# A nanobody against holo-[acyl-carrier-protein] synthase

The target, holo-[acyl-carrier-protein] synthase from Fretibacterium: MIAGIGIDLCRVSRMQRAVGSLRFVERVFRAEEIAYAESKGNERARAASYASAFAAREAFCKASGVPLARVALASGFCLLRKGGVPEIKLSPEIEALFLPGLPRRLWVSLTHDGDYAAAVVVIERL

The starting nanobody: QVQLQESGGGLVQAGGSLRLSCAASGSSSVIARMGWYRQAPGKQREFVAISIVTRTRYAGSVKGRFTISRDNAKNTVYLQMNSLEPEDTAVYYCNVERGLEKYWGQGTQVTVSA

Predicted structure:
């Protein structure tokens, strides 16, 4: 049963500017996200990776109803790339906010083209 | 289950140098965010330096004197402390983040005598 769906676009050029601030990167992104983005061979590809991770956060917030501030400031969201396959990991605090005590599954898909990164998140109640 | 072991603290005269080490065990992957904090007697723990992949940031009071570095093969972070002052006297704590978890070491004492 689909319990929520969210989609978001993130402008790569704006993210490129934002990630110039180490404090912004430290507050918003988890170490694995930073390692993945920084592994890219050029500044545009790095920014697209960050933009994808940010779009995934926004898409999750739209799908779940959890405010972005809780996700970003609580450090409770990490977009993992196992073998290039995206997967969302959530802290127990964030999990409790939208489906407390219910089994669920999160699905995420990412793409980028031109100056935009896109993410779609689907929440499945099991 | 990441375990942290700090070492390299001790007593040094003002103007001297020390190198701190923090080895992280219990992780098979590289830990991308590693840092140092310190706590002087009667004060709150304060930020010293952080290494996030290739980026570094320092507290203003230590910039130019301290250098953070890392060895990713050993999951070890270092703090080279030069031109030490008595005000640098504190317990120095290693901090790492892995996934959504934060880990702290038990600390190593650095004492700088006049």
């Amino acid at each position: 049963m689909i319990a929520g769906i969210g989609i978001d676009l993130c402008r790569v050029s704006r993210m490129q500017r934002a990630v110039g601030s180490l404090r912004f990167v430290e507050r918003v992104f988890r170490a694995e996200e930073i390692a993945y983005a920084e592994s890219k061979g050029n500044e545009r590809a790095r920014a697209a990776s960050y933009a994808s991770a940010f779009a995934a956060r926004e898409a999750f917030c739209k799908a779940s109803g959890v405010p972005l501030a809780r996700v970003a400031l609580a450090s409770g969201f990490c977009l993992l790339r196992k073998g290039g396959v995206p997967e969302i990991k959530l802290s127990p605090e964030i999990e409790a906010l939208f489906l407390p005590g219910l089994p669920r599954r999160l699905w995420v898909s990412l793409t980028h083209d031109g100056d935009y990164a896109a993410a779609v998140v689907v929440i499945e109640r099991l | 289950q990441v375990q942290l072991q700090e070492s390299g603290g001790g007593l040094v005269q003002a103007g001297g140098s020390l190198r701190l080490s923090c080895a992280a065990s219990g992780s098979s992957s590289v830990i991308a965010r590693m840092g140092w904090y310190r706590q002087a007697p009667g004060k709150q723990r304060e930020f010293v330096a952080i290494s996030i992949v290739t980026r570094t940031r320092y507290a203003g009071s230590v910039k130019g004197r301290f250098t953070i570095s890392r060895d990713n093969a050993k999951n070890t972070v270092y703090l080279q402390m030069n031109s030490l002052e008595p005000e640098d006297t504190a317990v120095y704590y290693c901090n790492v983040e892995r996934g959504l978890e934060k880990y702290w070491g038990q600390g190593t004492q650095v004492t700088v005598s006049a």

The site spans a helical face of the target, including Leu22, Glu26 and Ala31 through Glu38, and a neighboring patch of strands and loops around Cys78 and Lys89. The nanobody's CDR1 and CDR2 loops meet the helices, while CDR3 reaches toward the strands. Numbering runs sequentially along each chain and follows no antibody scheme.

All structures here are predicted, and every change in binding comes from a model's assessment of them, with nothing measured. Each trial modifies the reference, meaning the best design so far.

## The three loops at the site

Trial 1 makes Arg55Lys + Arg98Lys + Leu100Tyr. Binder Arg55 packs on target Leu22, hydrogen-bonds to the Val19 backbone and forms a salt bridge with Glu38. Binder Arg98 grazes target Glu32, and binder Leu100 nestles among target Arg30, Gly76 to Cys78 and Lys89 to Ser91.

One would expect this variant to bind much more weakly than the reference. The model finds no convincing placement for it. Tyrosine may be too large for the leucine's niche, or lysine a poor substitute at 55.

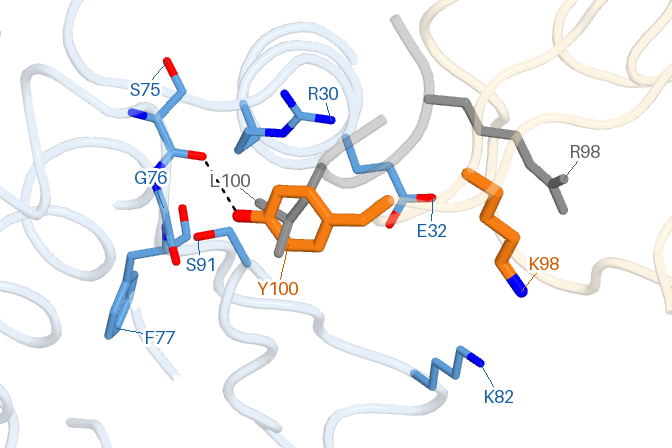
Leu100Tyr and Arg98Lys near target Arg30, Glu32 and Phe77, with old side chains gray, new ones orange and target residues blue. The close-ups each come from a single predicted structure, whose polar contacts are dashed; the text follows the consensus of the predictions, so the two can differ.

Trial 2 makes Ala32Val + Arg33Lys + Gly99Asp. Binder Ala32 rests on target Ala31, and binder Arg33 hydrogen-bonds to the target's Glu26 backbone, near the like charge of its Arg30. The backbone of binder Gly99 bonds to target Glu32.

For this variant, the predicted affinity improves, and it becomes the reference. Val32 reaches target Ala35 as well as Ala31, Lys33 trades its hydrogen bond for packing on target Ala31, and Asp99 keeps the backbone bond despite facing another acid. Binder Glu97 also settles against target Ala31. Fuller coverage of that small residue may outweigh a few contacts lost elsewhere.

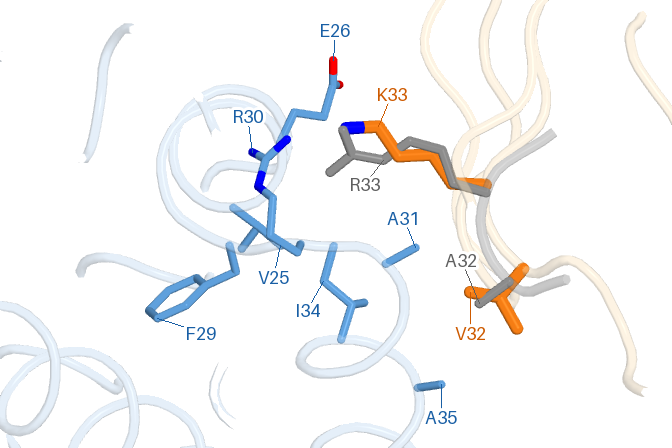
Arg33Lys and Ala32Val beside target Glu26, Arg30, Ala31 and Ala35.

## CDR2 and the helical face

Trial 3 makes Arg55Lys + Arg98Asn. Binder Arg55 contacts target Leu22 and the Val19 backbone, while binder Arg98 now forms a salt bridge with target Glu32.

The variant, assessed against the target, shows a large predicted loss in affinity and is set aside. Lys55 keeps the packing but loses the hydrogen bond, and Asn98 gives up the bridge. Either could matter. Lysine preserves arginine's charge, but lacks its broad, flat array of hydrogen-bond donors.

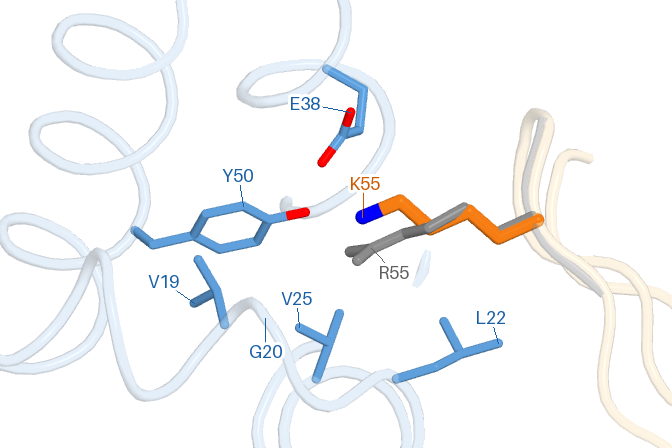
Arg55Lys among target Val19, Leu22 and Glu38.

Trial 4 makes Val53Gly + Arg57Ile + Glu101Lys. Binder Val53 packs on target Glu38. Binder Arg57 lies against the similarly charged target Arg23 and pairs with Glu26, while binder Glu101 has no lasting contact.

The model's verdict is a probable impairment, so the reference stands. Gly53 and Lys101 make no stable contact, and Ile57 packs on target Leu22 and Glu26. Binder Lys33 takes over the salt bridge to that glutamate, which apparently does not compensate for the other changes.

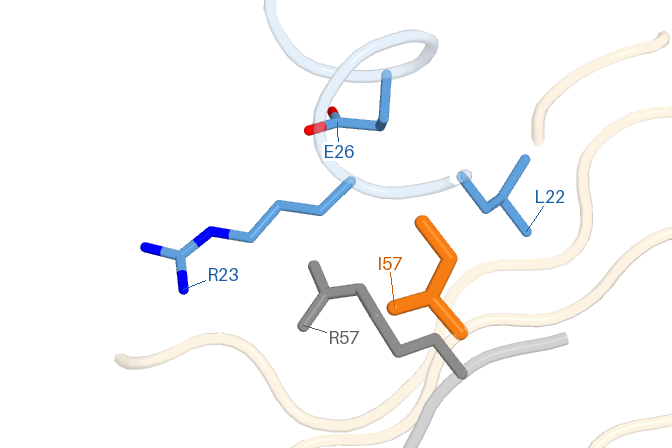
Arg57Ile beside target Leu22, Arg23 and Glu26.

Trial 5 makes Ile52Val + Val53Gly + Arg57Ile. Binder Ile52 packs on target Leu22, Glu26 and Ile34, and the other two positions start as in trial 4.

Introduced together, these replacements are a major predicted setback for binding and are dropped. Val52 retains only target Ile34, Gly53 loses contact, and Ile57 packs on target Leu22, Arg23 and Glu26 without a salt bridge. Trimming so much at once may leave CDR2 poorly supported in this pose.

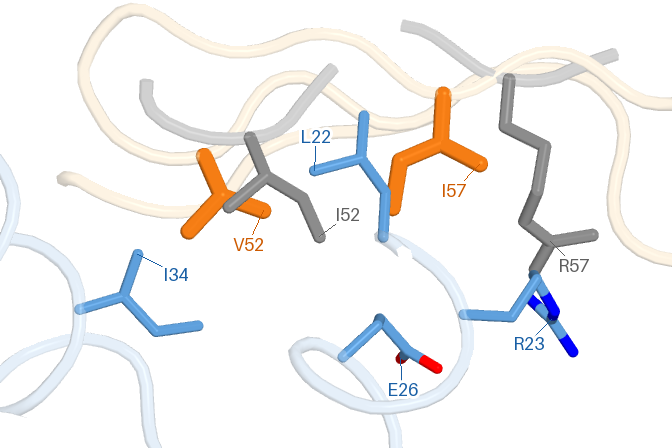
Arg57Ile and Ile52Val facing target Leu22, Arg23, Glu26 and Ile34.

Trial 6 makes Arg55Thr + Arg57Thr + Glu97Asn. The two binder arginines hold the target's Val19 backbone and Glu26, respectively. Binder Glu97 forms a salt bridge with target Arg30, and both packs on Ala31 and bonds to its backbone.

Evaluated in the model, this combination badly hurts binding and is rejected. No reliable pose emerges. Short, neutral side chains cannot reproduce the salt bridges, so the binder probably loses anchors in two loops at once.

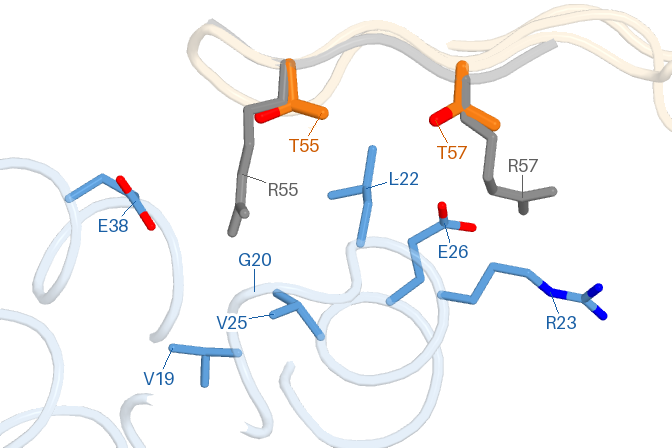
Arg55Thr and Arg57Thr, laid onto the reference pose, near target Val19, Leu22, Arg23 and Glu26.

Trial 7 makes Arg55His + Arg57Leu + Arg98Phe. These binder arginines bond to the target's Val19 backbone, Glu26 and Glu32, respectively.

One would expect far weaker binding than with the reference, which stays. The model cannot place the variant with confidence. Removing so much positive charge opposite the target's glutamates is a plausible cause, though the individual effects cannot be separated.

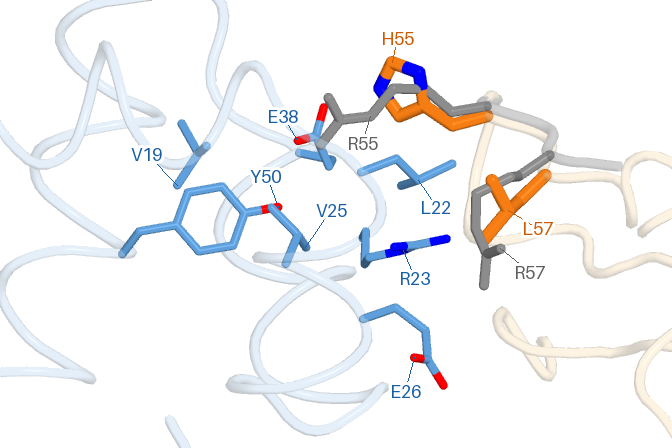
Arg55His and Arg57Leu near target Val19, Leu22, Arg23 and Glu26.

Trial 8 makes Ile52Val + Thr56Glu + Lys102Asn. Binder Ile52 lies on target Leu22, Glu26 and Ile34, binder Thr56 brushes target Leu22, and binder Lys102 sits near the positive charge of target Arg30.

Here the computed affinity improves, and all three replacements are carried forward. Val52 keeps target Leu22 and Ile34, while binder Lys33 gains packing and a backbone hydrogen bond at target Glu26. Glu56 remains marginal, and Asn102 makes no steady contact. Relief of the repulsion with target Arg30 may contribute, as may the closer fit of Lys33.

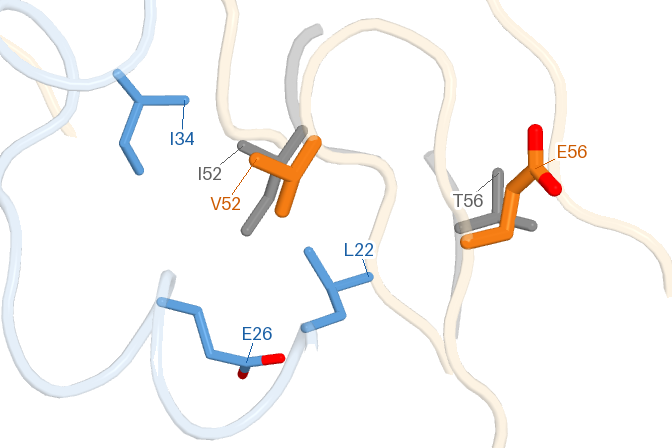
Ile52Val and Thr56Glu with target Leu22, Glu26 and Ile34.

Trial 9 makes Val53Gly + Arg57Ile + Arg98Gly. Binder Val53 touches target Glu38, binder Arg57 still lies against target Arg23 and pairs with Glu26, and binder Arg98 now only skims target Glu32.

Assessed against the target, the variant shows a predicted gain in affinity and becomes the reference. The pose shifts. Ile57 packs on target Glu38, while both glycines make only glancing contact. Binder Lys33 forms a salt bridge with target Glu26, packs on Ile34 and moves clear of Arg30, and binder Val32 exchanges target Ala35 for Glu32.

The same replacements at 53 and 57 appear in trials 4 and 5, with the opposite result. Their value seems to depend on the surrounding residues and the pose these allow.

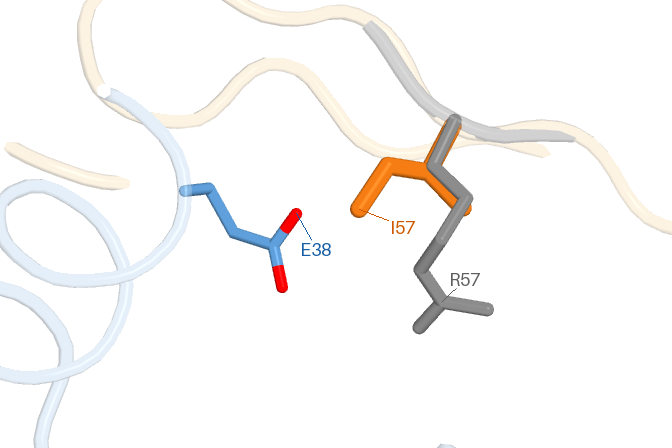
Arg57Ile beside target Glu38, with the previous binder laid onto the new pose.

## CDR3 and the surrounding contacts

Trial 10 makes Ile31Phe + Asp99Asn. Binder Ile31 has no stable contact. Binder Asp99 bonds through its backbone to target Glu32 and now forms a salt bridge with Lys89.

The prediction is a probable improvement, and both replacements join the reference. Asn99 keeps the backbone bond and hydrogen-bonds to target Lys89. A neutral amide may suit a position between an acid and a base, since it can engage one without repelling the other. Phe31 makes no steady contact, but an indirect contribution remains possible.

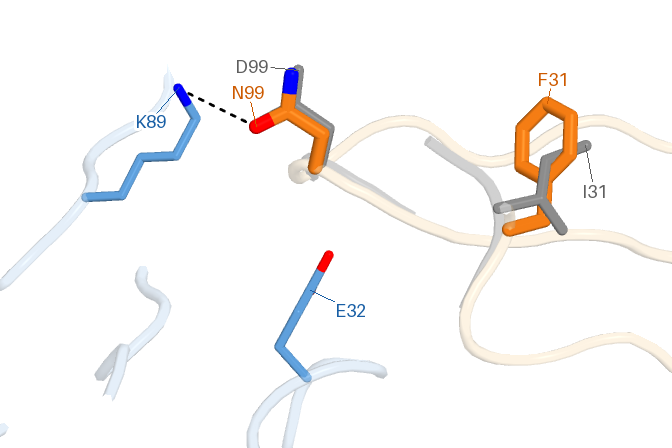
Asp99Asn and Ile31Phe, shown with target Glu32 and Lys89.

Trial 11 makes Arg55Phe + Leu100Tyr. In the current pose, binder Arg55 packs on target Glu38 and forms a salt bridge with it, close to Arg46. Binder Leu100 occupies its niche by target Cys78 and Leu90.

Introduced into this binder, the pair is a severe predicted setback and is discarded. No credible pose remains. Phenylalanine cannot make the salt bridge, and tyrosine may again crowd the niche.

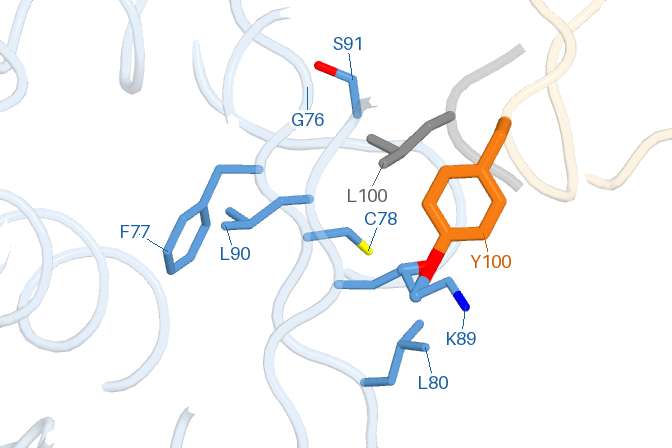
Leu100Tyr among target Gly76, Phe77, Cys78, Lys89 and Leu90.

Trial 12 makes Val52Ile + Asn99His. Binder Val52 packs on target Ile34 and Ala35, while binder Asn99 links target Glu32 and Lys89.

In the model's evaluation, this pair greatly hurts binding, so the reference is unchanged. Ile52 adds contact with target Ala31, but His99 loses the bond to target Lys89, and binder Lys33 stops packing on target Glu26 and Ile34. The larger isoleucine may displace that lysine, so an added contact need not mean a better fit.

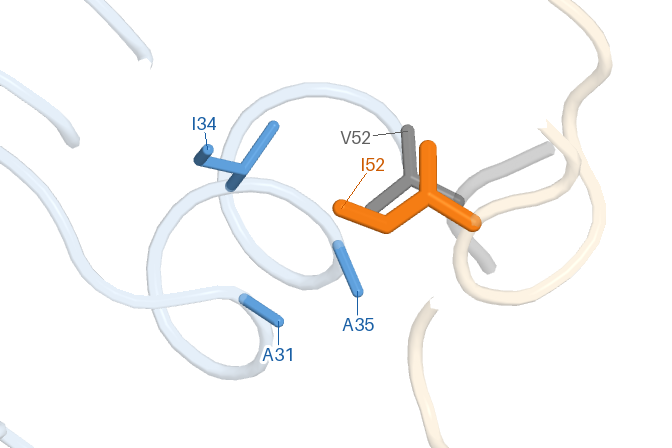
Val52Ile against target Ala31, Ile34 and Ala35.

Trial 13 makes Gly53Lys + Ile57Val + Glu97Trp. Binder Gly53 and Ile57 now lightly touch target Ala35 and Leu22, respectively. Binder Glu97 engages target Arg30 and Ala31.

One would expect this variant to bind far less tightly, and it is not kept. Its placement is uncertain. Tryptophan removes the charge that pairs with target Arg30 and adds considerable bulk, making it a likely contributor.

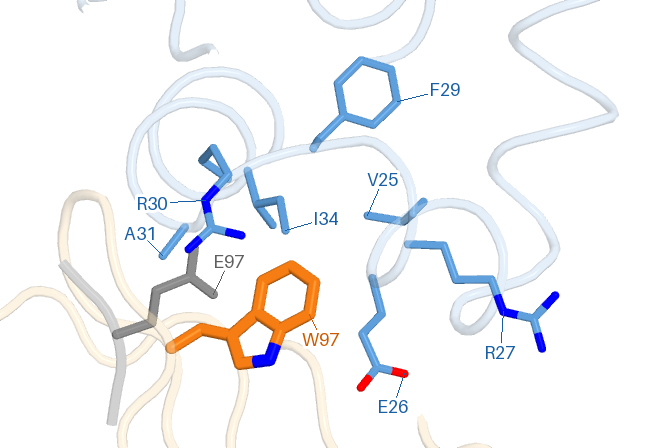
Glu97Trp near target Glu26, Arg30 and Ala31.

Trial 14 makes Val32Met + Ile50Leu + Leu100Ile. Binder Val32 packs on target Ala31 and Glu32, binder Ile50 on target Leu22, and binder Leu100 in the niche beside the strands.

The predicted affinity declines steeply, and the reference stays. Although every replacement is hydrophobic, the model finds no dependable pose. Shape may be the reason: methionine is longer than valine, and leucine and isoleucine branch at different carbons.

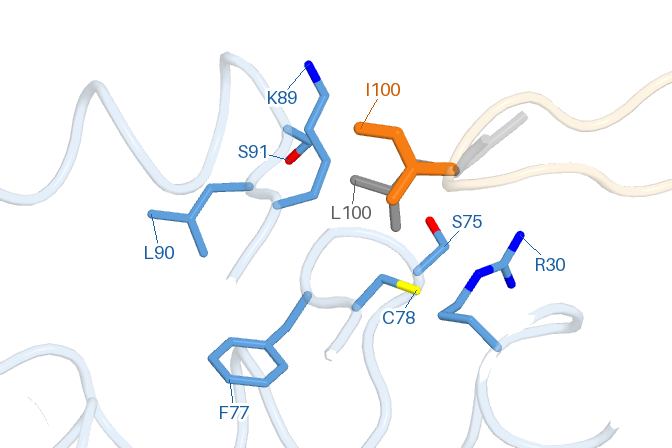
Leu100Ile among target Arg30, Phe77, Cys78, Lys89 and Leu90.

## The charged contacts and their neighbors

Trial 15 makes Lys33Ala + Arg55Phe + Gly98Thr. Binder Lys33 pairs with target Glu26 and packs on Ala31 and Ile34. Binder Arg55 pairs with target Glu38, and binder Gly98 grazes target Ala31 and Glu32.

Against the target, this variant shows a large computed loss in affinity and is dropped. It has no well-defined pose, plausibly because both salt bridges to the helical face disappear.

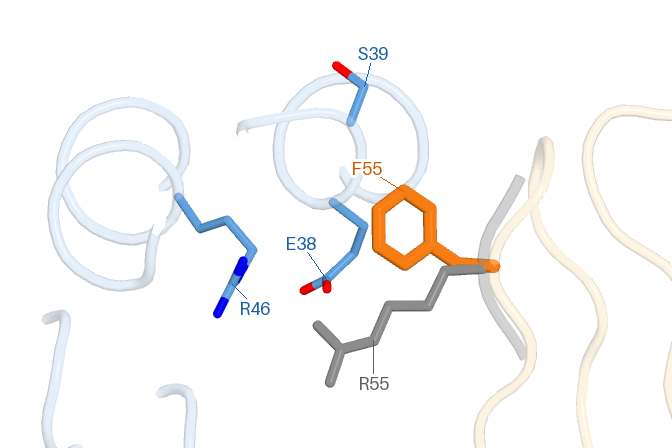
Arg55Phe, laid onto the reference pose, near target Glu38, Ser39 and Arg46.

Trial 16 makes Arg55Lys + Ile57Leu + Glu97Tyr. Binder Arg55 and Glu97 pair with target Glu38 and Arg30, respectively, while binder Ile57 brushes target Leu22.

The forecast is a probable severe impairment, and the reference holds. The model settles on no trustworthy arrangement. Tyrosine cannot supply the negative charge at 97, and lysine may not reproduce arginine's geometry at 55.

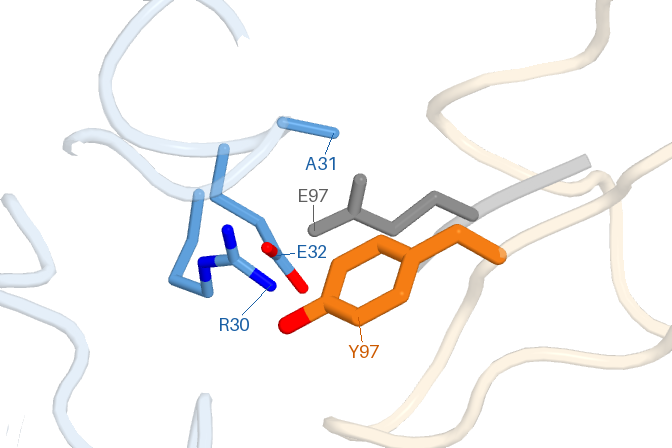
Glu97Tyr beside target Arg30, Ala31 and Glu32.

Trial 17 makes Val52Leu + Arg55Tyr. Binder Val52 rests on target Ile34 and Ala35, and binder Arg55 on target Glu38.

Introduced together, they are a predicted setback for binding and are not retained. Leu52 keeps the valine's partners, and Tyr55 packs on target Glu38 and Ser39 without a salt bridge. Binder Lys33 and Ile50 both lose packing. The effect on Lys33 echoes trial 12, suggesting that extra bulk at 52 disturbs its neighbors in this pose.

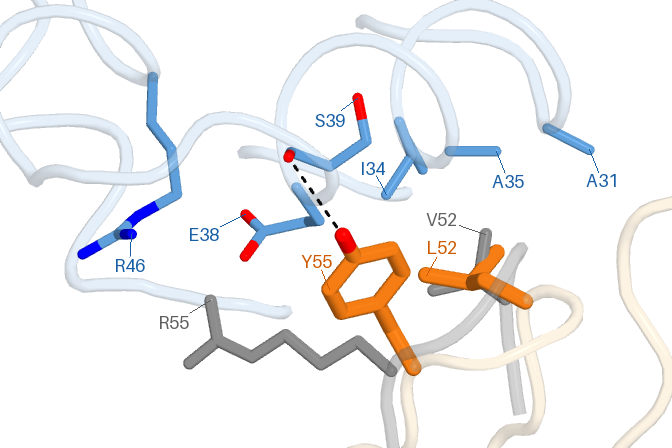
Val52Leu and Arg55Tyr along target Ile34, Ala35, Glu38 and Ser39.

Trial 18 makes Val52Leu + Arg55Leu + Gly98Val. Binder Val52 and Arg55 contact target Ile34, Ala35 and Glu38 as before, and binder Gly98 skims target Ala31 and Glu32.

Evaluated in the model, the combination strongly hurts binding and is rejected. No clear pose is found. The lost salt bridge and the added bulk at 52 and 98 could each contribute.

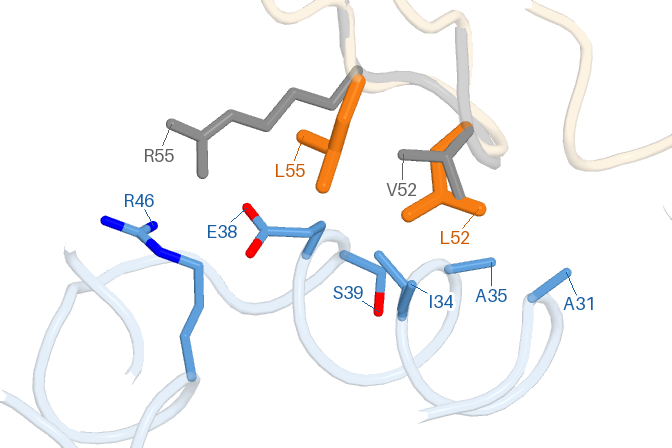
Val52Leu and Arg55Leu, laid onto the reference pose, near target Ile34, Ala35 and Glu38.

Trial 19 makes Gly53Phe + Ile57Ser + Leu100Glu. Binder Gly53 and Ile57 lie at the edge of contact with target Ala35 and Leu22, while binder Leu100 fills its niche.

One would expect much weaker binding than with the reference, which is retained. The variant cannot be placed reliably. Burying a charge in place of leucine is probably costly, and phenylalanine may not fit at 53.

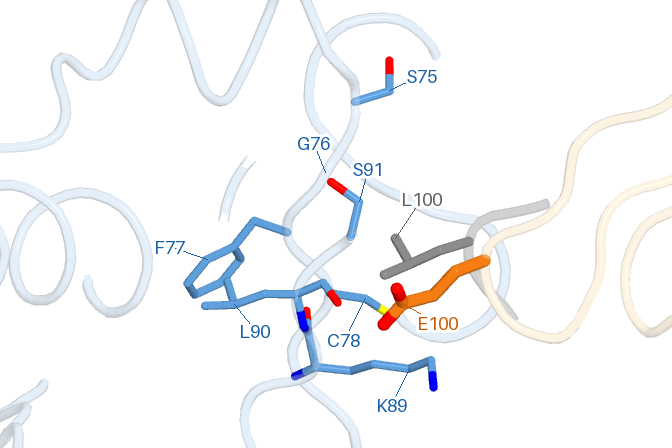
Leu100Glu, laid onto the reference pose, among target Phe77, Cys78, Lys89 and Leu90.

## The whole interface

The best design overall comes from trial 10: QVQLQESGGGLVQAGGSLRLSCAASGSSSVFVKMGWYRQAPGKQREFVAISVGTREIYAGSVKGRFTISRDNAKNTVYLQMNSLEPEDTAVYYCNVEGNLENYWGQGTQVTVSA

Relative to the start, it carries Ile31Phe + Ala32Val + Arg33Lys + Ile52Val + Val53Gly + Thr56Glu + Arg57Ile + Arg98Gly + Gly99Asn + Lys102Asn. It is predicted to bind far better, and the model is confident of its interface.

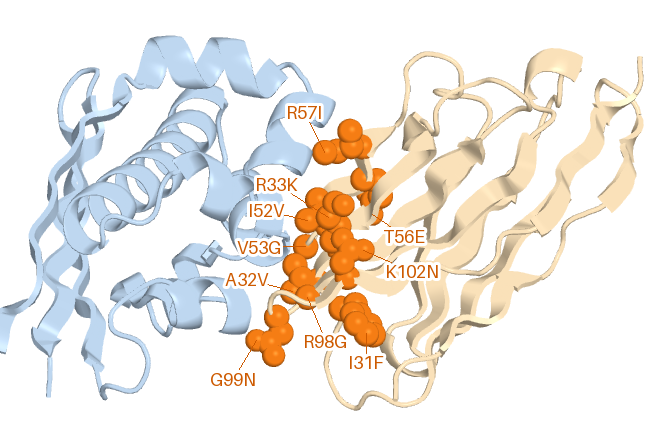
The final complex, with the target pale blue, the binder pale orange and side chains that differ from the start as orange spheres.

The predictions favor a binder that answers the target's charges: Lys33 opposite target Glu26, Arg55 opposite target Glu38, and Glu97 opposite target Arg30. At binder position 99, they favor a neutral asparagine between target Glu32 and Lys89.

The favored packing comes from compact valines at 32 and 52, over target Ala31 to Ala35, and from leucine at 100, in the niche by target Cys78 and Leu90. Binder Ile50 and framework Phe47 cover target Leu22, while framework Tyr37 hydrogen-bonds to target Glu26.

The predictions disfavor every tested variant that replaces Arg55, Glu97 or Leu100, even conservatively. In the final pose, they also disfavor those that enlarge position 52 or the glycines at 53 and 98. Because the replacements always come in groups, these preferences are inferred from recurring patterns, and none is established for a single residue alone.